# Side-chain replacements in a minibinder for a bacterial GAF domain

The target, a GAF domain-containing protein from an Elusimicrobiota bacterium: MNEALDLVLRQARAKIGSLMLFDPLERALRIVAARGFSQDIMDHIKNLRLTPGQGIAGHVYQTGHPYYLKSPEDDPLFVRQNIPVGPGFQFLSIPLRNDHKQTVGVLNIHFPTESVLGPDDLMALSQLANRLTVKYLPVFNSKNQSLLPC

The starting minibinder, 93 residues long: MTVDFTIDLENISAEGVREILLAKFGDYFDNLEDVEVELFRIKDDDDDDDGKRKVLAQLIFKDEDDDGDNDIYKKRRAVAEVDPDGRITVELN

Structure prediction before any mutation:
């Protein structure tokens, strides 16, 4: 998982990011990889849990639509993630989709304020995230879905 | 060139938008092979709430006129905003 996060951060020219996977037992997203946070923030986010719809990442997990924010500190969904980072960054959250197009997690990237991300950059990062999800995650078969009754 | 359509916001999906764009742009371009779509929510510096829903589309064209059977694929990109009523207008420059 850390190798996948490192590849994405390199393509994004970003230093700070995290990878979350949905844990069906806890029914929440959990951090499985993180880079570039200070130790105080790392200690805080180790045990971070986001339910579907909670925060940006929980919202992206629930909807399956990526979310890019140029000033996340003012966004109420970002505030609900309870990550004590200072202002002056941009935030991108991308759903991680398996080879069956099911969202299994979320990738979060923090960008410097001066970064310029155009549509080509956003599309490429989303496509890379999906390719890496297929490469580094166990393949979910259809029986996992049938074992989760509605 | 511009295509437009309306989609149900409760059922909006990248695959649904892809199928519509492939059909509509296919009416204008005989060599359109595929459309790749991502639906982004983007919040700019000045936005207070919600952000905007945007369609990021990549049209993939097959070039037929080079070396006989050697296919060359060219890409054109378009960005569109999804209006609050579900209207999407895609302009290809």
């Amino acid at each position: 998982m850390n190798e996948a996060l490192d590849l994405v951060l390199r393509q994004a020219r970003a230093k700070i990011g995290s990878l979350m996977l949905f844990d069906p037992l806890e029914r929440a997203l959990r951090i499985v990889a993180a880079r570039g946070f200070s130790q105080d923030i790392m200690d805080h986010i180790k045990n971070l849990r986001l339910t579907p719809g909670q925060g940006i990442a929980g919202h992206v997990y629930q909807t399956g639509h990526p979310y890019y924010l140029k000033s996340p500190e003012d966004d109420p969904l970002f505030v609900r993630q309870n990550i004590p980072v200072g202002p002056g960054f941009q935030f991108l959250s991308i759903p991680l989709r398996n080879d069956h197009k099911q969202t299994v997690g979320v990738l979060n990237i923090h960008f410097p304020t001066e970064s310029v991300l155009g549509p080509d950059d956003l599309m490429a990062l989303s496509q890379l995230a999906n390719r890496l999800t297929v490469k580094y995650l166990p393949v979910f078969n259809s029986k996992n879905q049938s074992l989760l009754p509605c | 060139m511009t295509v437009d359509f309306t989609i149900d916001l409760e059922n909006i999906s990248a695959e649904g938008v892809r199928e519509i764009l492939l059909a509509k742009f296919g009416d204008y371009f005989d060599n359109l092979e595929d459309v790749e779509v991502e639906l982004f929510r983007i919040k700019d510096d000045d936005d207070d709430d919600d952000g905007k829903r945007k369609v990021l589309a990549q049209l993939i064209f097959k070039d037929e006129d080079d070396d006989g059977d050697n296919d060359i694929y060219k890409k054109r990109r378009a960005v569109a905003e999804v209006d609050p009523d579900g209207r999407i207008t895609v302009e290809l420059n």

The binder's second strand paired with the edge of a target sheet, along Pro66 to Lys70, while its side chains reached a target helix running from Pro119 to Asn130. All structures and outcomes here were computed, and none was checked by experiment. Each mutant was compared with the parent, meaning the best design up to that point.

## R77N and P84E

The binder's Arg77 formed a salt bridge with target Asp120, while Pro84 had no lasting contact. With R77N and P84E, predicted binding improved, and this mutant became the parent.

Asn77 hydrogen-bonded to Asp120, Glu84 made no steady contact, and binder Gln58 gained a hydrogen bond to target Gln127. A neutral partner apparently suited Asp120, though neither replacement was tested alone.

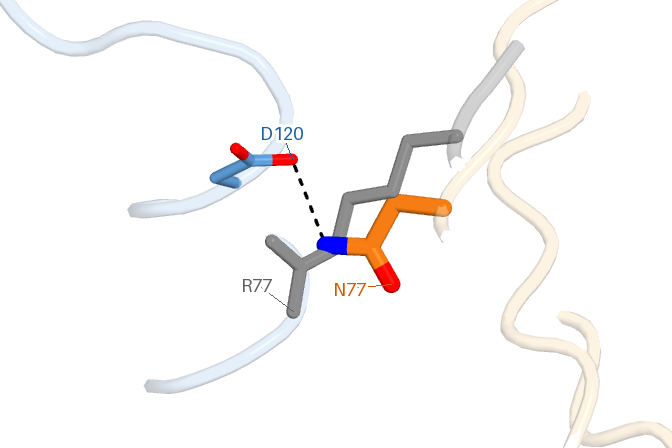
R77N beside target Asp120, with the old side chain gray, the new one orange and target residues blue. These views use one predicted model apiece and draw its polar contacts as dashes; the description keeps to bonds found in a majority of the models.

## E15L, E38D and F40W

Binder Glu15 grazed target Lys101, Glu38 engaged Arg97, Met123 and Ser126, and Phe40 rested on Pro66, Leu122 and Ser126. The mutant carrying E15L, E38D and F40W was predicted to fall far short of the parent.

No reliable pose emerged. Aspartate may have been too short to reach Arg97, or tryptophan too bulky to fit between the target's strand and helix.

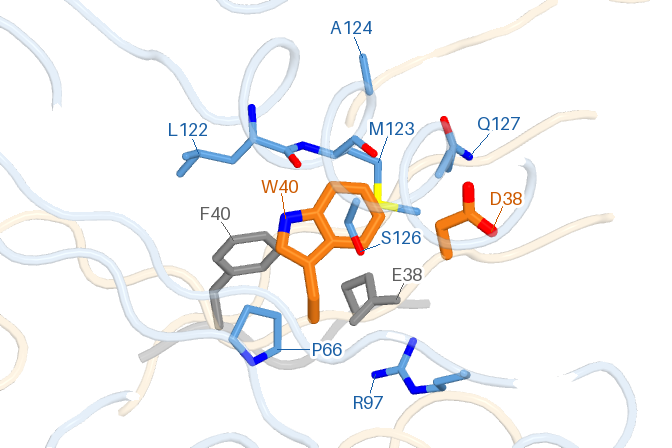
E38D and F40W overlaid on the parent's pose, near target Pro66, Arg97, Leu122 and Ser126.

## D50V and Q58D

The backbone of binder Asp50 hydrogen-bonded to target Tyr67, and Gln58 bonded to Gln127. Introduced into the parent, D50V and Q58D produced a loss in predicted binding.

Both bonds disappeared. Val50 only brushed Tyr67, while Asp58 lay against Met123 and near the target's Asp120, where like charges probably repelled.

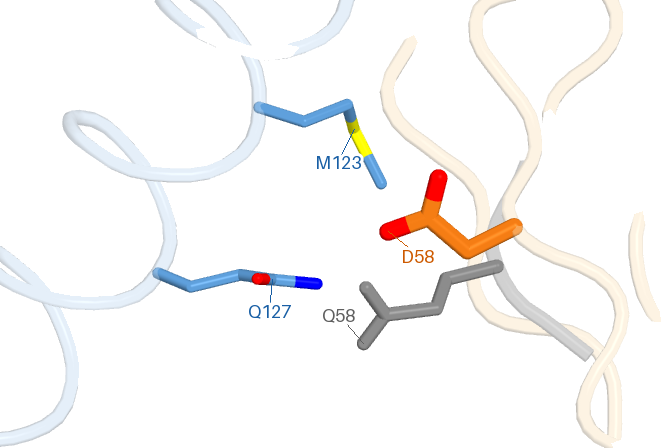
Q58D with target Met123 and Gln127.

## F5I, E36S and K43E

Binder Phe5 had no regular partner, and Glu36 hydrogen-bonded to target Gln127. Lys43 paired its backbone with Tyr68 and Lys70, touched Leu69 and formed a salt bridge with Asp75. In the F5I, E36S and K43E mutant, modelled recognition of the target was far poorer.

Its placement was uncertain. Putting a negative charge opposite Asp75 was a plausible cause, although the other replacements may have contributed.

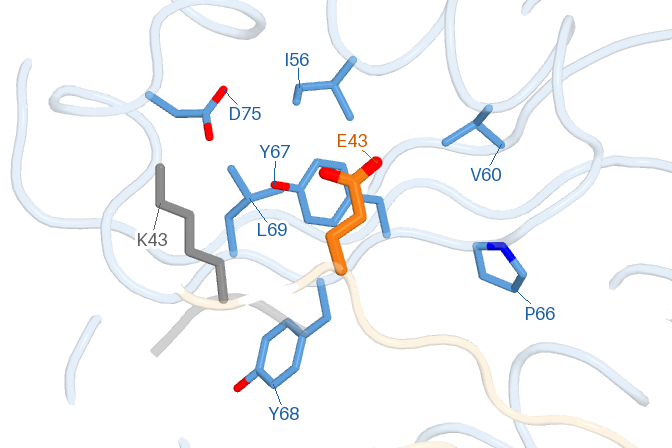
K43E overlaid on the parent's pose, near target Tyr67, Leu69 and Asp75.

## L39A and K43F

Binder Leu39 leaned on target His65, and Lys43 supplied the positive charge facing Asp75. If L39A and K43F were made, the prediction ran, binding would be severely compromised.

No convincing complex formed in the model. Alanine would cover less of His65, and phenylalanine could not make the salt bridge.

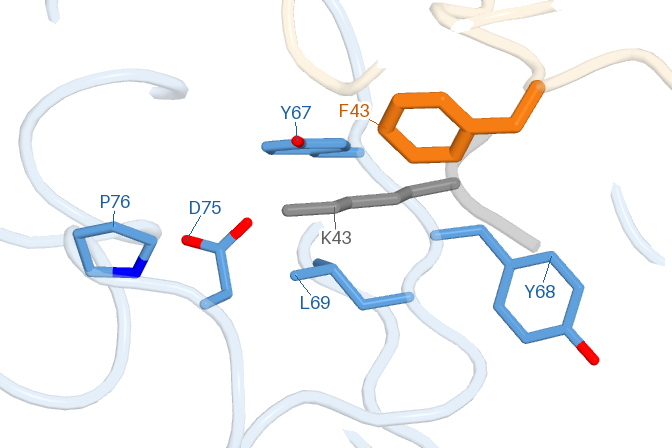
K43F overlaid on the parent's pose, near target Tyr67, Leu69 and Asp75.

## L39M and R41D

Next to Leu39 and its His65 contact, binder Arg41 paired its backbone with target Pro66 and Tyr68 and lay against Tyr67. The binder was changed by L39M and R41D, and what followed was impaired binding in the model.

Met39 merely skimmed His65 and Pro66, whereas Asp41 kept the backbone pairing and the Tyr67 contact. Looser packing, or the loss of arginine's long, positive side chain, could have been responsible.

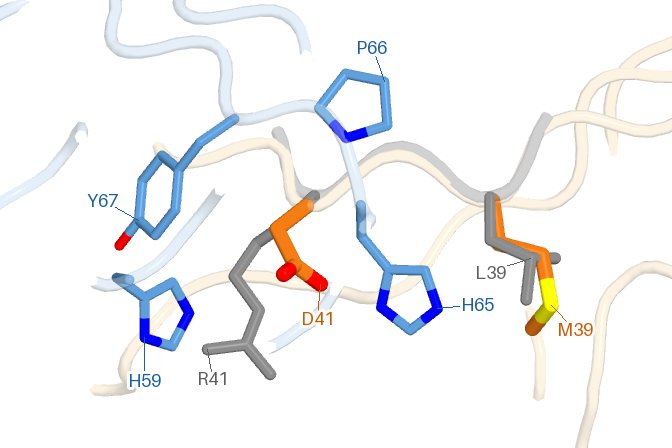
L39M and R41D with target His59, His65, Pro66 and Tyr67.

## E10D, F40Y and V79S

Binder Glu10 had no steady partner, Phe40 sat against target Pro66, Leu122 and Ser126, and Val79 touched Pro119. With E10D, F40Y and V79S, computed binding improved, and all were carried forward.

Tyr40 kept the ring packing, reached Leu92, and hydrogen-bonded to Ser126 and the backbone of Leu122. Asp10 made no lasting contact and Ser79 only grazed Pro119. The tyrosine hydroxyl, finding polar partners in a largely hydrophobic groove, was the likeliest contributor.

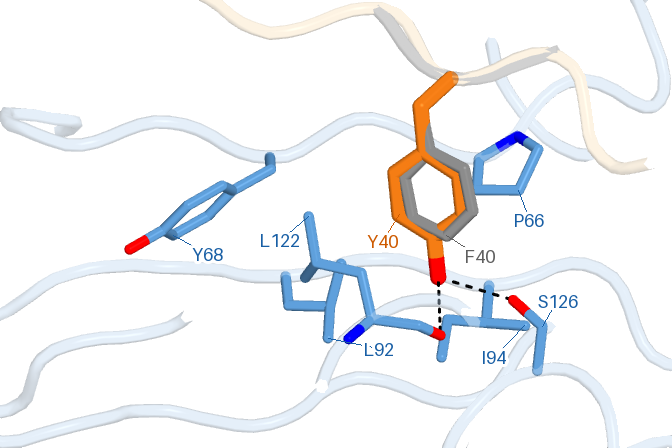
F40Y among target Pro66, Leu92, Leu122 and Ser126.

## I42E and K43H

Binder Ile42 rested on target Tyr68, while Lys43 touched Tyr67 and Leu69 and bridged to Asp75. The mutant carrying I42E and K43H greatly underperformed the parent in predicted binding.

Glu42 gained a salt bridge to target Lys70, but His43 lost the one to Asp75, and the hydrogen bonds from binder Tyr40 vanished. Histidine, shorter and mostly neutral, was probably a poor substitute for lysine.

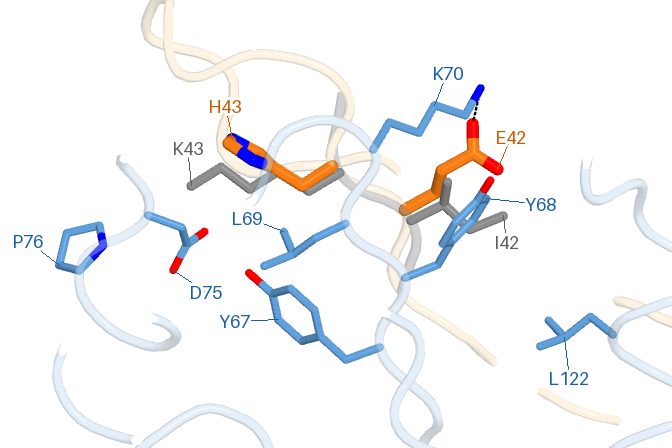
I42E and K43H with target Tyr68, Lys70 and Asp75.

## Y40F, G51P and A78V

Binder Tyr40 hydrogen-bonded to target Leu122 and Ser126, while Gly51 and Ala78 had no stable contacts. Introduced into the parent, Y40F, G51P and A78V produced no net change in predicted binding, so the parent stayed.

Phe40 lost those bonds, but Pro51 settled against target Tyr67 and binder Glu38 regained a bond to Ser126. Val78 found no partner. Either the gains offset the loss or the hydroxyl mattered only modestly.

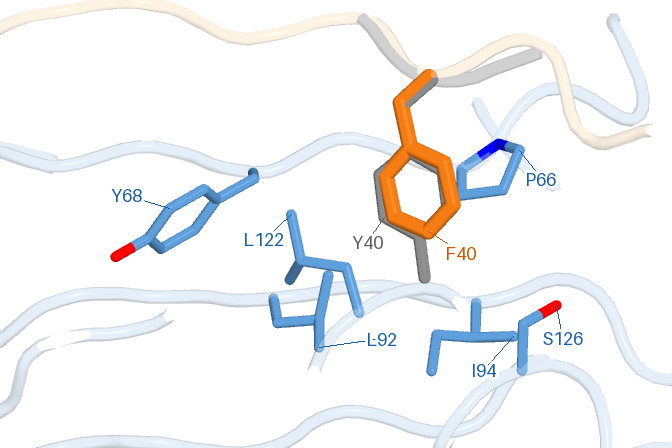
Y40F among target Pro66, Leu92, Leu122 and Ser126.

## K43R and D45K

Binder Lys43 bridged to target Asp75, and Asp45 sat near the like-charged Asp74. In the K43R and D45K mutant, predicted recognition was better, making it the new parent.

Arg43 kept the strand pairing and salt bridge and added a hydrogen bond to the backbone of Asp74. Lys45 lightly touched Ser71 and Asp74, while binder Asp44 lost its salt bridge to Lys70. Arginine's broader bonding and relief of repulsion may both have helped.

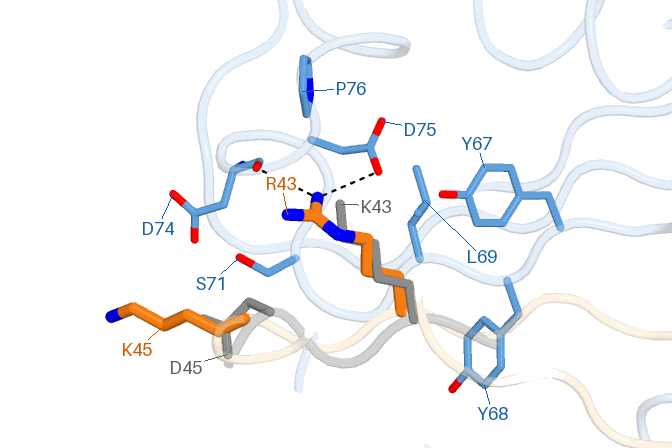
K43R and D45K near target Ser71, Asp74 and Asp75.

## Y40F and R43K

Binder Tyr40 and Arg43 reached the target backbone at Leu122 and Asp74, respectively. If Y40F and R43K were made, binding would be expected to weaken.

Both bonds went, as did the one from position 40 to Ser126, though Lys43 still bridged to Asp75. Since Y40F had been tolerated in other company, the result hinted that Arg43 mattered, without isolating it.

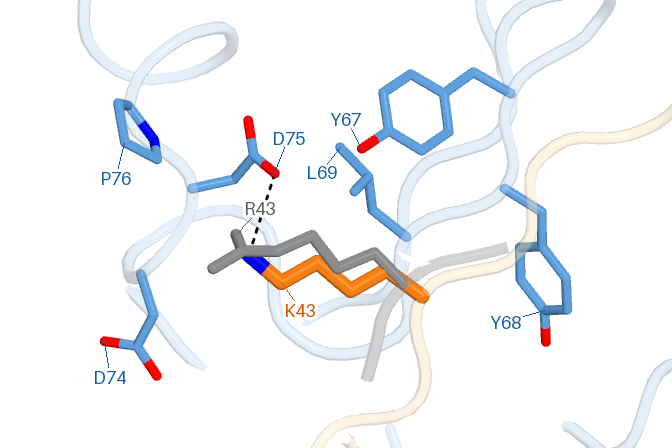
R43K with target Leu69, Asp74 and Asp75.

## K45N and L56Y

Binder Lys45 skimmed target Ser71 and Asp74, and Leu56 nestled against Pro119, Leu122 and Met123. The binder was changed by K45N and L56Y, and a large predicted impairment followed.

Asn45 grazed Asp74, and Tyr56 lost contact with Met123. The rigid ring may have fitted this hydrophobic patch poorly, and a positive charge near Asp74 was gone too.

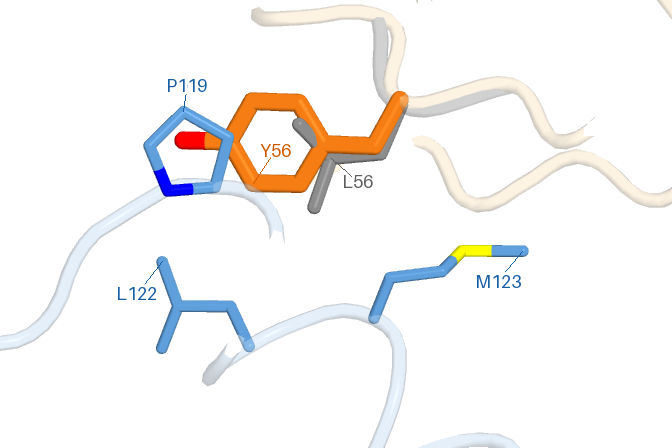
L56Y against target Pro119, Leu122 and Met123.

## Y40S and Q58W

Binder Tyr40 filled the groove by target Pro66, Leu92 and Leu122, and Gln58 bonded to Gln127. With Y40S and Q58W, predicted binding weakened sharply.

The model gave no dependable pose. Serine would leave the groove largely empty, and tryptophan might crowd the helix.

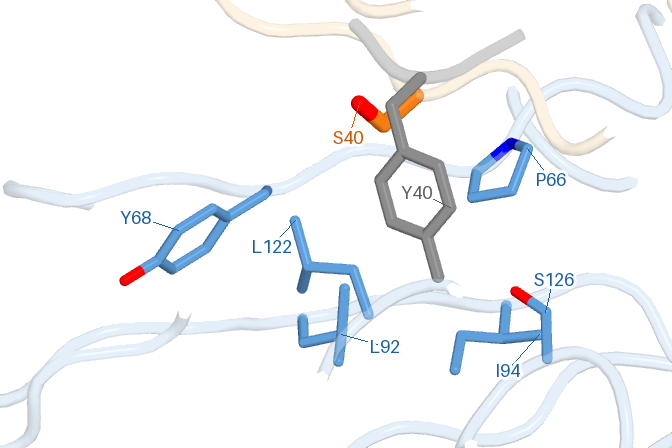
Y40S overlaid on the parent's pose, among target Pro66, Leu92, Leu122 and Ser126.

## A14Q and R41M

Binder Ala14 just reached target His65, while Arg41 lay on Tyr67 and by now hydrogen-bonded to His59. The mutant carrying A14Q and R41M underperformed the parent in modelled binding.

Gln14 gained contacts with His65 and Arg97. Met41 kept the backbone pairing and Tyr67 contact but lost the His59 bond, which may have outweighed those gains.

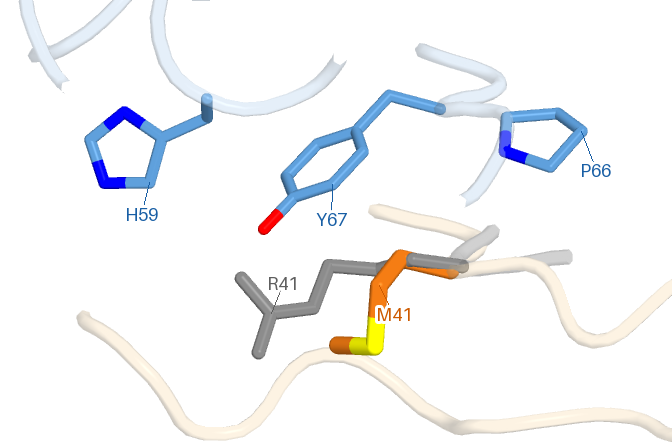
R41M with target His59, Pro66 and Tyr67.

## L39P and R43K

Binder Leu39 rested on target His65, and Arg43 engaged Asp74 and Asp75. Introduced into the parent, L39P and R43K produced a large loss in predicted binding.

No trustworthy pose remained. Lys43 had supported docking before, which pointed toward proline distorting the binder's pairing strand.

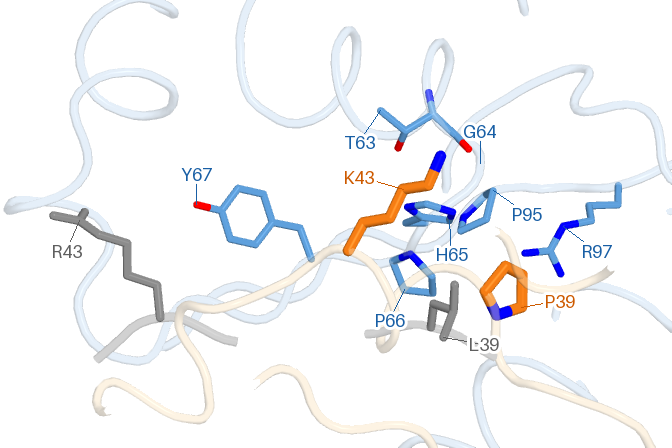
L39P and R43K overlaid on the parent's pose, near target His65, Pro66 and Tyr67.

## The final design

The best design carried E10D, F40Y, K43R, D45K, R77N, V79S and P84E. Its interface was modelled with confidence, and its predicted binding was far better than the starting binder's.

Its sequence: MTVDFTIDLDNISAEGVREILLAKFGDYFDNLEDVEVELYRIRDKDDDDDGKRKVLAQLIFKDEDDDGDNDIYKKRNASAEVDEDGRITVELN

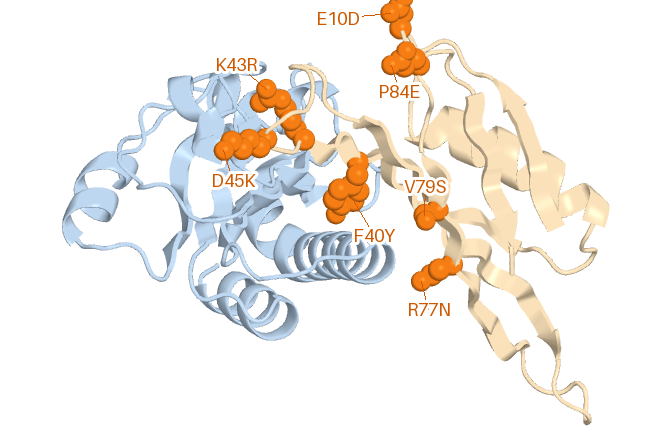
The final complex, with the target pale blue, the binder pale orange and side chains that differ from the start as orange spheres.

## What this target wants

The predictions favored an intact binder strand whose backbone at positions 41 and 43 paired with the target's edge. Position 43 called for a long, positive side chain facing Asp75, preferably arginine, and nearby position 45 appeared to suit lysine. Position 40 favored tyrosine in the groove beside Leu122, with phenylalanine workable.

Around these, the best model kept hydrophobic Leu39, Ile42 and Leu56 on target His65, Tyr68 and the helix, respectively. Its polar contacts ran from Glu38 to target Arg97, Arg41 to His59, Asn77 to Asp120, and Glu36 and Gln58 to Gln127.

Replacements always came in groups, so individual lessons remain inferences. With that caveat, the predictions argued against acidic or neutral residues at 43, an acid at 58, tryptophan or serine at 40, tyrosine at 56, giving up Arg41, and replacing Leu39, especially with proline.